A binder for this site on a SufE family protein from Actinomycetota faced a mixed chemical problem. Exposed leucines and a proline lay among charged side chains and backbone polar groups, so one small surface had to cover hydrocarbon while providing partners for any polar atoms it shielded from water.

The target sequence was: MNLRATEIAEDFNFLPEKDRLQLLLEFSENLPPLDPKYGEHPELLERVEECQSPVFIAVDGTADQIRLHFSAPQEAPTTRGFASVLHSALDGLSAQEILDTSDDFPSALGLDKLISPLRVRGMRGMLARIKRKTRELNS

The starting design, a helical minibinder of 77 residues, was: DELEEDFELVFAQLARLAESGDARMAVELFREYLEDYPDEFPTIARVLARQIEESAGDPERREFLRGLARILRRAAQ

Predicted starting complex, target first:
């Protein structure tokens, strides 16, 4: 698992469980705004069907520097938080680094007592789609 | 059981978030829980009722928890 993903998982697990939701919400509030080109062209976004909330992604850039773009609603803070964690862990990495990220990264955050399994599966779905789009971009 | 203990942990954190000025986010997290646990409303109600009773010395926390109970009640209709 790449160094940024490992450090983020360590940050969550360093905190007592009672403080981990606060960290997730900080990620949620810091999700970068969508690049204006996707605001004008929402058809370029792909919905993550695994998520209960309407989450959309796009992947662009080059094989050496992948860029990740997310749209997630304000009323879904867990989903936004997970998208933001994935952005922080993966944005700007090479395609190979993204593909080498463990599929178990969402579980490594230590949120299983705080977040329903349904929401954690949604994050796994987001990661899987990021990897698929990354492969498609670099094929 | 384990799920009830998990709800206690989470709802106490939601009350803390509300006290620190993040009440809107705490409510949105609670709504996510109701969406995710549609078969557990009786358990959620029991946990909230217990926490409301335990918060008698903290009117702000009690008011917030009563607000969550009202949201649960509307969602159950």
């Amino acid at each position: 698992m790449n160094l940024r993903a490992t450090e983020i998982a360590e940050d969550f697990n360093f905190l007592p469980e009672k403080d981990r939701l606060q960290l997730l919400l900080e990620f949620s509030e810091n999700l970068p705004p969508l690049d204006p080109k996707y605001g004008e062209h929402p058809e370029l976004l792909e919905r993550v069907e695994e998520c209960q909330s309407p989450v959309f992604i796009a992947v662009d850039g080059t094989a050496d520097q992948i860029r990740l773009h997310f749209s997630a609603p304000q009323e879904a803070p867990t989903t936004r938080g997970f998208a933001s964690v994935l952005h922080s862990a993966l944005d700007g990495l090479s395609a190979q680094e993204i593909l080498d990220t463990s599929d178990d990264f969402p579980s490594a955050l230590g949120l299983d007592k705080l977040i329903s399994p349904l929401r954690v599966r949604g994050m796994r779905g987001m990661l899987a789609r990021i990897k698929r789009k990354t492969r498609e971009l670099n094929s | 059981d384990e799920l009830e203990e998990d709800f206690e942990l989470v709802f106490a954190q939601l009350a803390r978030l509300a006290e620190s000025g993040d009440a809107r986010m705490a409510v949105e997290l609670f709504r996510e829980y109701l969406e995710d646990y549609p078969d557990e409303f009786p358990t959620i109600a029991r946990v909230l009722a217990r926490q409301i009773e335990e918060s008698a010395g903290d009117p702000e926390r009690r008011e917030f928890l009563r607000g969550l109970a009202r949201i649960l009640r509307r969602a159950a209709q």

All structures and binding outcomes here were predictions, with no measured affinities behind them. The binder met the target mainly through its first two helices. Each variant was compared with the baseline, the best design up to that point.

## Variant 1: L17Q

Leu17, in the binder's first helix, rested against target Gln22 and Leu25. With L17Q, the design was expected to be a much weaker binder. The glutamine only grazed those residues, and binder Gln13 and Arg16 lost their hydrogen bonds to the target backbone. An amide was probably a poor cover for this partly nonpolar patch.

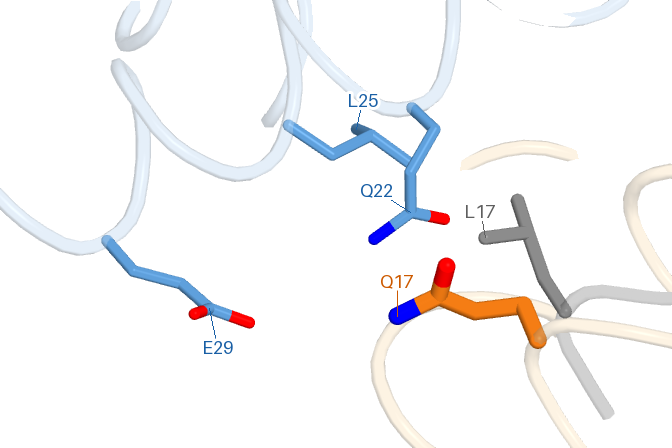
L17Q near target Gln22, Leu25 and Glu29, with the old side chain gray, the new one orange and target residues blue. Throughout, dashed lines are the polar contacts of just the one model drawn; the discussion ignores those that don't recur across predictions.

## Variant 2: Y37L

The replacement Y37L altered a loop residue just beyond the second helix, where tyrosine lay against target Ser116. A much weaker binder was predicted. Leucine still touched Ser116, while contacts shifted elsewhere and binder Leu17 left target Gln22. These changes did not clearly explain so large a loss.

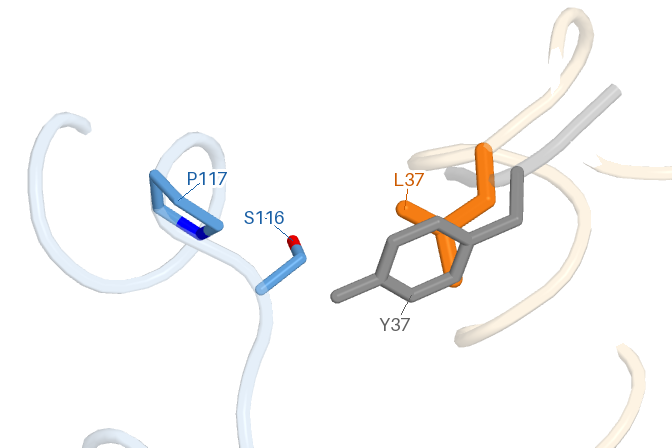
Y37L beside target Ser116 and Pro117.

## Variant 3: V10E and Q13F

Both V10E and Q13F fell in the first helix. Val10 had touched target Leu114, while Gln13 had contacted target Lys18 and Leu21 and hydrogen-bonded to the backbone of Glu17. The variant was expected to bind far more weakly, and no reliable pose emerged. Either a charge against leucine or a bulky ring near the backbone could have been responsible.

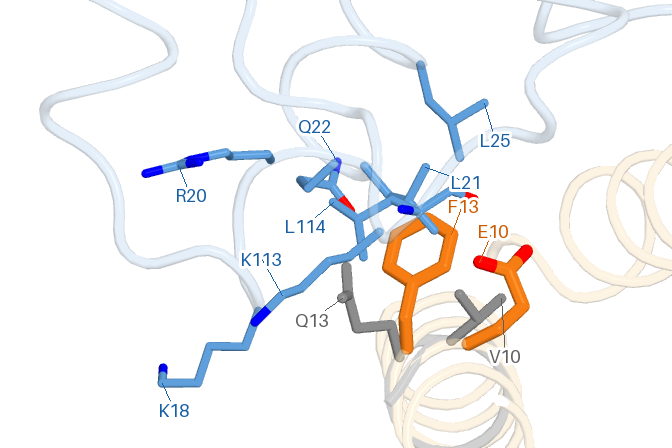
V10E and Q13F laid onto the earlier design's pose, near target Lys18, Leu21 and Leu114.

## Variant 4: D6W

Near the start of the first helix, Asp6 leaned on target Lys113. Its replacement, D6W, gave a design expected to be a weaker binder. Tryptophan hydrogen-bonded to the Lys113 backbone and reached target Leu114, but binder Leu9 and Val10 both lost contact with that leucine. The ring seemed to gain its place at its neighbors' expense.

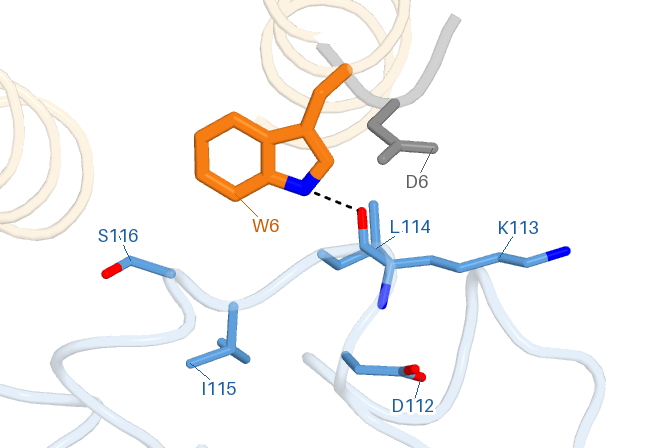
D6W with target residues Asp112 through Ser116.

## Variant 5: D22A

D22A removed a carboxylate from the loop between the first two helices, where it lay close to the like charge of target Glu29. Predicted binding was essentially unchanged. Alanine made no lasting target contact, and any repulsion it relieved was probably already softened by water. The baseline kept Asp22.

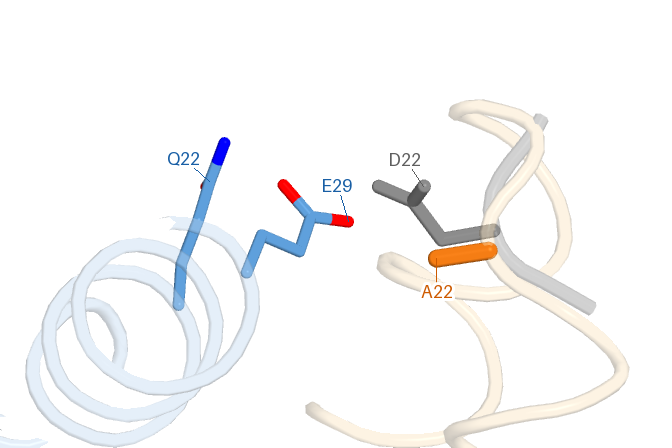
D22A near target Gln22 and Glu29.

## Variant 6: L17S

L17S put a small hydroxyl side chain in place of the leucine that covered target Gln22 and Leu25. This variant was expected to be a far weaker binder. Serine formed a hydrogen bond to Gln22 but no longer packed against Leu25, and the bond apparently could not repay the lost nonpolar surface.

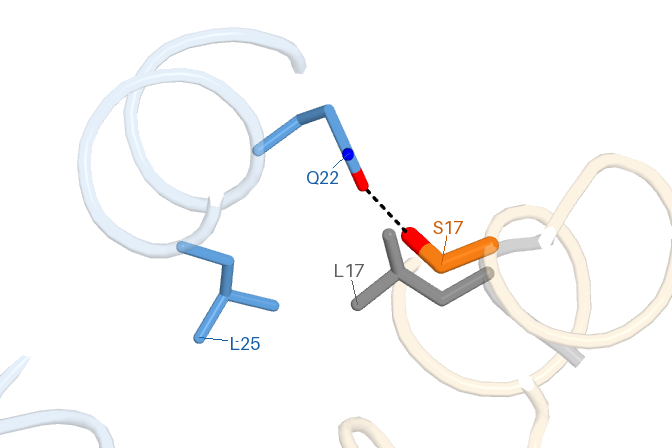
L17S facing target Gln22 and Leu25.

## Variant 7: Q13S

Q13S shortened the first-helix residue that had bonded to the backbone of target Glu17 and touched Lys18 and Leu21. The result was expected to be a stronger binder, and it became the baseline. Serine contacted Lys18 and bonded to its backbone instead. Binder Leu9 gained target Lys113 and binder Leu17 gained target Leu21, although binder Arg16 and Tyr33 lost backbone hydrogen bonds. A shorter polar side chain may have let the helix settle more snugly.

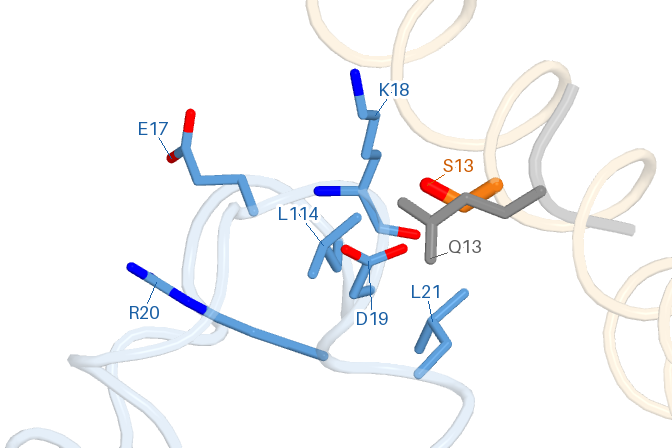
Q13S with target Glu17 through Leu21 and Leu114.

## Variant 8: Y33D

In the baseline, Tyr33 of the second helix only brushed target Leu114. After the replacement Y33D, predicted binding fell sharply and the complex could not be modelled with confidence. So light a contact did not account for this. The ring may have supported the binder's own packing, or a charge may have been costly beside Leu114.

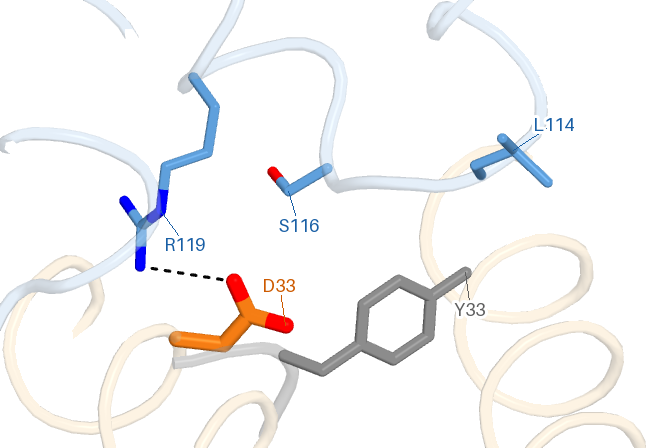
Y33D near target Leu114, Ser116 and Arg119.

## Variant 9: L17W and Y33M

This variant combined L17W, at the leucine touching target Leu21, Gln22 and Leu25, with Y33M, at the tyrosine skimming target Leu114. It was expected to be a much weaker binder. Tryptophan extended to target Glu26 and Glu29 but left Leu21, and methionine found no persistent partner. Excess bulk at one position or loss of the ring at the other could have caused the decline.

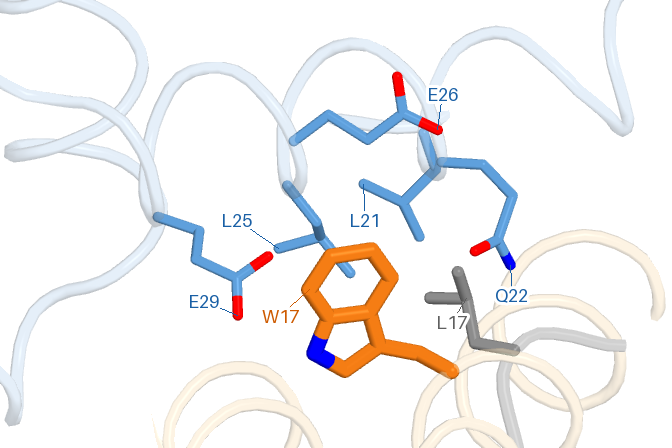
L17W with target Leu21, Gln22, Leu25, Glu26 and Glu29.

## Variant 10: E28Q

Glu28, in the second helix, lay against target Pro77, and E28Q removed its charge while preserving its shape. The variant was expected to bind about as well as the baseline and was not carried forward. Glutamine made the same contact, suggesting that packing mattered more here than charge.

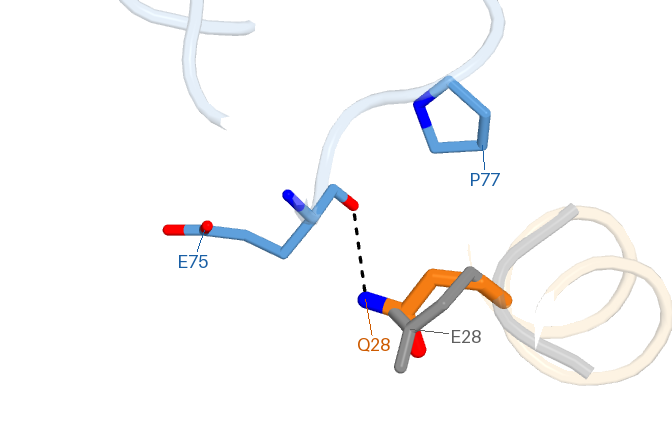
E28Q beside target Glu75 and Pro77.

## Variant 11: S13L and E32L

S13L and E32L replaced two polar residues with leucine. Ser13 had bonded to the backbone of target Lys18. Glu32, in the second helix, had bonded to both backbone and side chain of target Thr78 while touching Ala76, Pro77 and Arg119. Far weaker binding was predicted, with no dependable pose. Leucine could reproduce neither set of side-chain hydrogen bonds, though the two effects could not be separated.

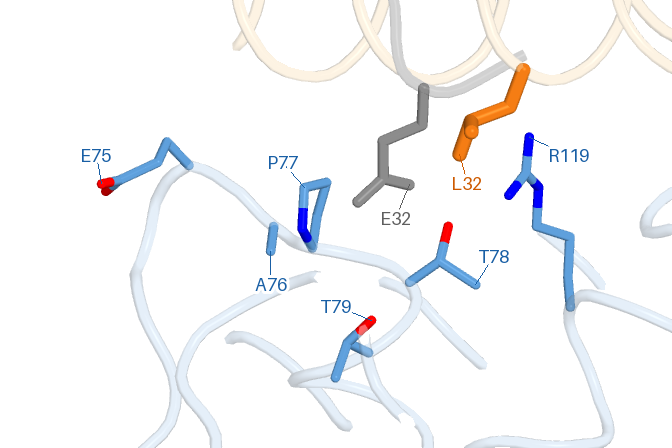
E32L with target Glu75 through Thr79 and Arg119.

## Variant 12: E32K and D36E

E32K reversed the charge facing target Thr78. One helical turn away, D36E lengthened an aspartate that hydrogen-bonded to target Ser116 and formed a salt bridge with Arg119. The pair was expected to give a much weaker binder, and its placement was uncertain. Lysine plausibly suited neither the hydrogen-bond donors at Thr78 nor the nearby arginine, but D36E may also have contributed.

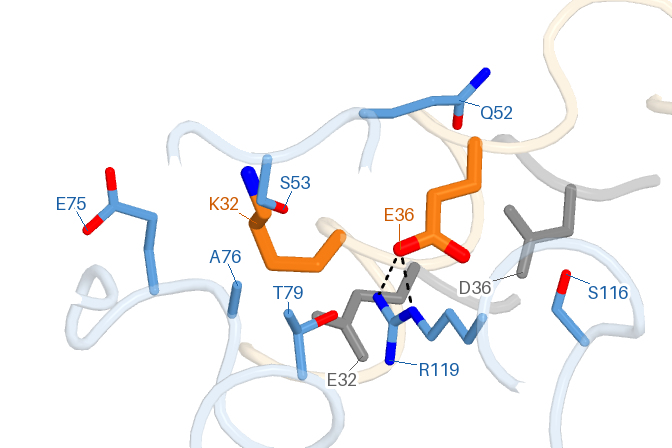
E32K and D36E near target Thr79, Ser116 and Arg119.

## Variant 13: L9E and R16H

L9E and R16H both changed the first helix. Leu9 had nestled among target Glu17, Lys18, Lys113 and Leu114, while Arg16 had touched target Lys18 and formed a salt bridge with Asp19. A weaker binder was expected. The glutamate lost that packing and approached the like charge of Glu17, while histidine kept the Lys18 contact and hydrogen-bonded to Asp19. Binder Ser13 also disengaged from Lys18. Either replacement could have loosened the helix.

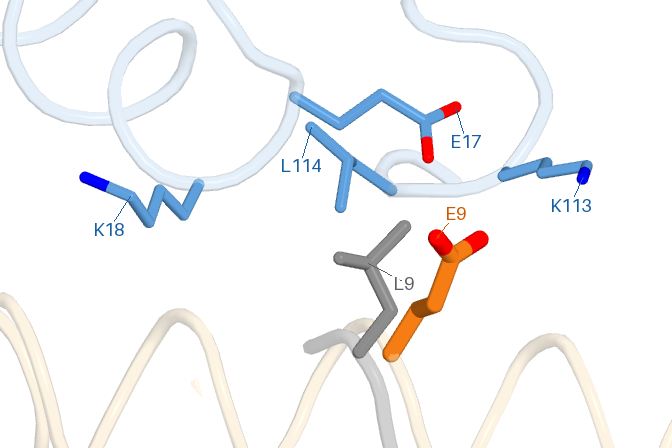
L9E among target Glu17, Lys18, Lys113 and Leu114.

## Variant 14: L17Q and Q51M

L17Q again replaced the leucine, now touching target Leu21, Gln22 and Leu25. It came with Q51M, at a third-helix position with no regular target contact. The design was expected to bind much more weakly. Glutamine retained only Leu25, and methionine stayed clear of the target. Since L17Q alone had fared similarly in the starting design, it was the likelier cause.

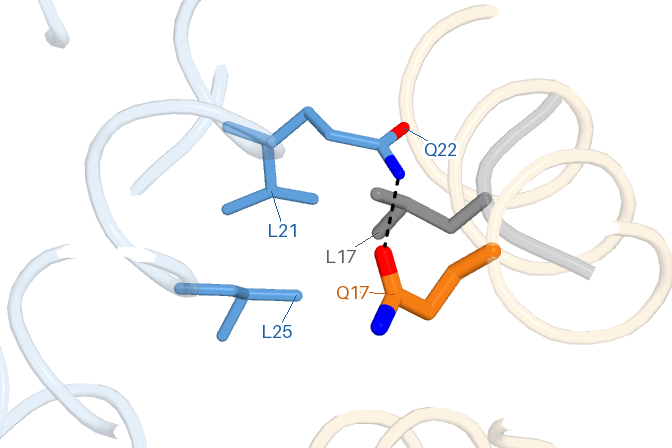
L17Q facing target Leu21, Gln22 and Leu25.

## Variant 15: E32D

E32D kept the negative charge but removed one methylene from the side chain that bonded to target Thr78 and touched Ala76, Pro77 and Arg119. Predicted binding dropped steeply. Aspartate formed a salt bridge with Arg119 but lost Ala76, Pro77 and the Thr78 hydrogen bonds. This single replacement suggested that charge was insufficient without glutamate's reach.

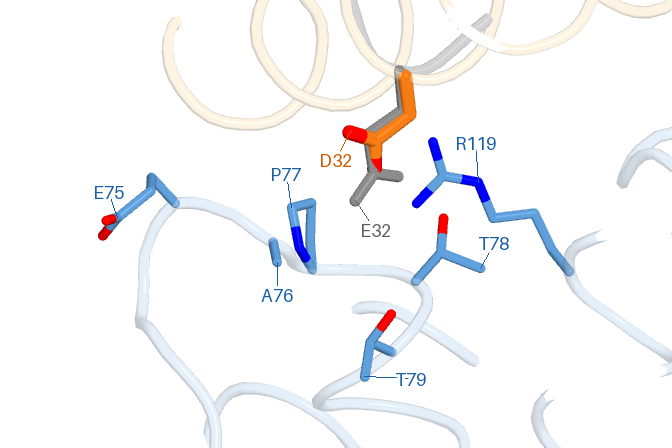
E32D with target Glu75 through Thr79 and Arg119.

## Variant 16: L17R

L17R introduced a long, basic side chain where leucine met target Leu21, Gln22 and Leu25. The variant was expected to be a far weaker binder. Arginine kept Gln22 and Leu25 and formed a salt bridge with target Glu29, but it gave up Leu21. An exposed ion pair probably offered less than compact nonpolar packing.

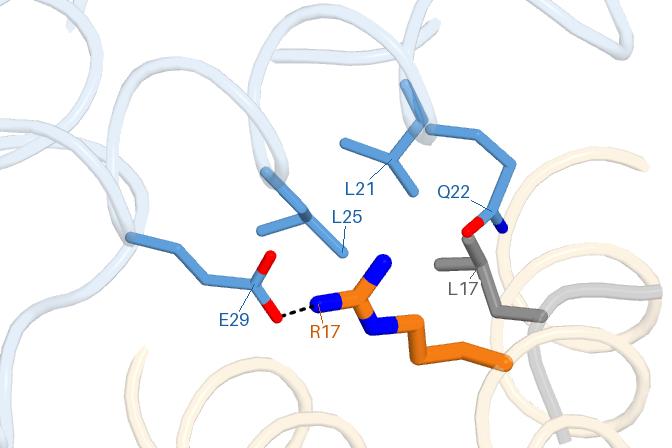
L17R with target Leu21, Gln22, Leu25 and Glu29.

## Variant 17: L17I

L17I exchanged the leucine on target Leu21, Gln22 and Leu25 for an isomer that branches closer to the backbone. This design was expected to be a stronger binder and became the baseline. Isoleucine held Leu21 and Gln22 but released Leu25. Binder Ser20 gained a hydrogen bond to Gln22, and binder Glu32 packed against target Thr78. The new shape may have seated the binder better while remaining compact and nonpolar.

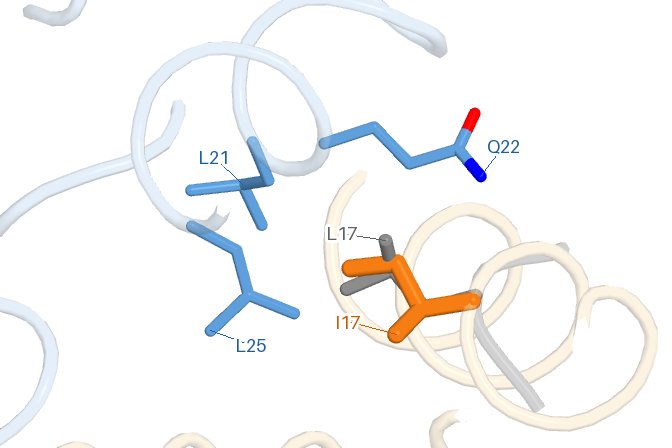
L17I against target Leu21, Gln22 and Leu25.

## Variant 18: E32S and D36E

E32S and D36E altered two acids that both formed salt bridges with target Arg119 in this baseline. Glu32 also bonded to target Thr78, and Asp36 to target Ser116. Much weaker binding was expected, and no convincing pose was found. Serine probably lacked the reach that aspartate had also lacked at position 32. D36E was never tested alone, so its share remained unknown.

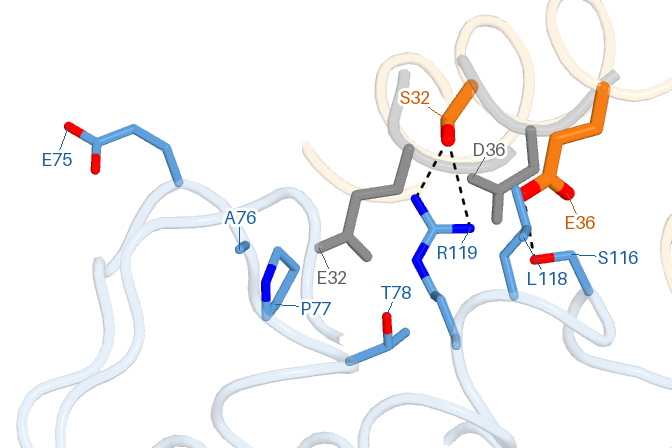
E32S and D36E near target Thr78, Ser116 and Arg119.

## Variant 19: S20R and L29M

S20R replaced the first-helix serine bonded to target Gln22, and L29M replaced a second-helix leucine resting on target Pro77. Together they were expected to make a stronger binder, and both were kept. Arginine scarcely reached Gln22, whereas methionine spanned target Leu21 and Pro77. Binder Glu32 lost its packing against target Arg119 but added hydrogen bonds to the backbone and side chain of Thr79. Methionine's flexibility offered a plausible explanation, although neither replacement was isolated.

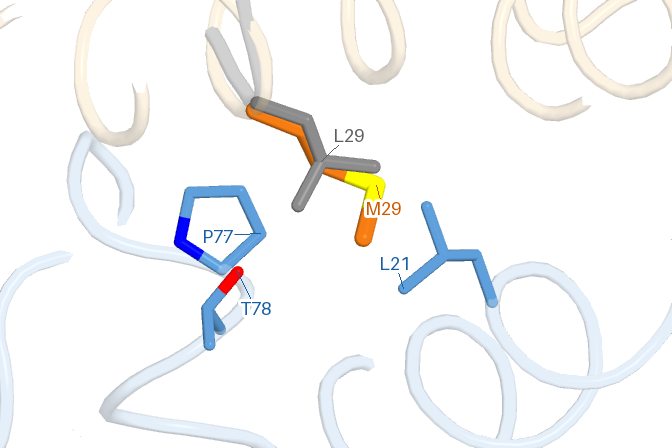
L29M with target Leu21, Pro77 and Thr78.

## What the target asked of a binder

The best design carried Q13S, L17I, S20R and L29M. It was expected to be a much stronger binder than the starting design, and its interface was modelled with confidence.

Its sequence was: DELEEDFELVFASLARIAERGDARMAVEMFREYLEDYPDEFPTIARVLARQIEESAGDPERREFLRGLARILRRAAQ

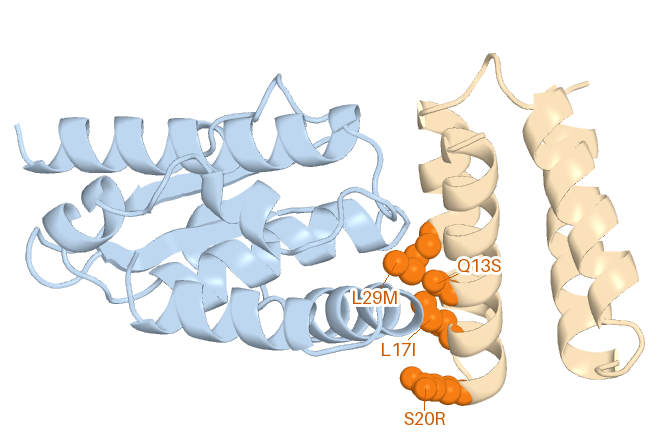
The final complex, with the target pale blue, the binder pale orange and the side chains that differ from the start shown as orange spheres.

On the first helix, the predictions favored a small polar residue at binder position 13, serine bonding to the target Lys18 backbone, and a compact aliphatic residue at 17, preferably isoleucine, over target Leu21 and Gln22. Binder Leu9 and Val10 covered target Leu114, and binder Arg16 paired with target Asp19, although these were only changed in combinations.

On the second helix, the predictions favored a full-length glutamate at 32, reaching target Thr78 and Thr79. Binder Asp36 engaged target Ser116 and Arg119, and binder Met29 bridged target Leu21 and Pro77. Binder Tyr33 and Tyr37 appeared worth keeping despite their sparse contacts, while the charges at binder positions 22 and 28 seemed dispensable.

The predictions argued against polar or charged residues at binder position 17, a shortened acid at 32 and tryptophan at 6. New hydrogen bonds or salt bridges did not rescue predicted binding in those variants, where they came at the cost of existing packing.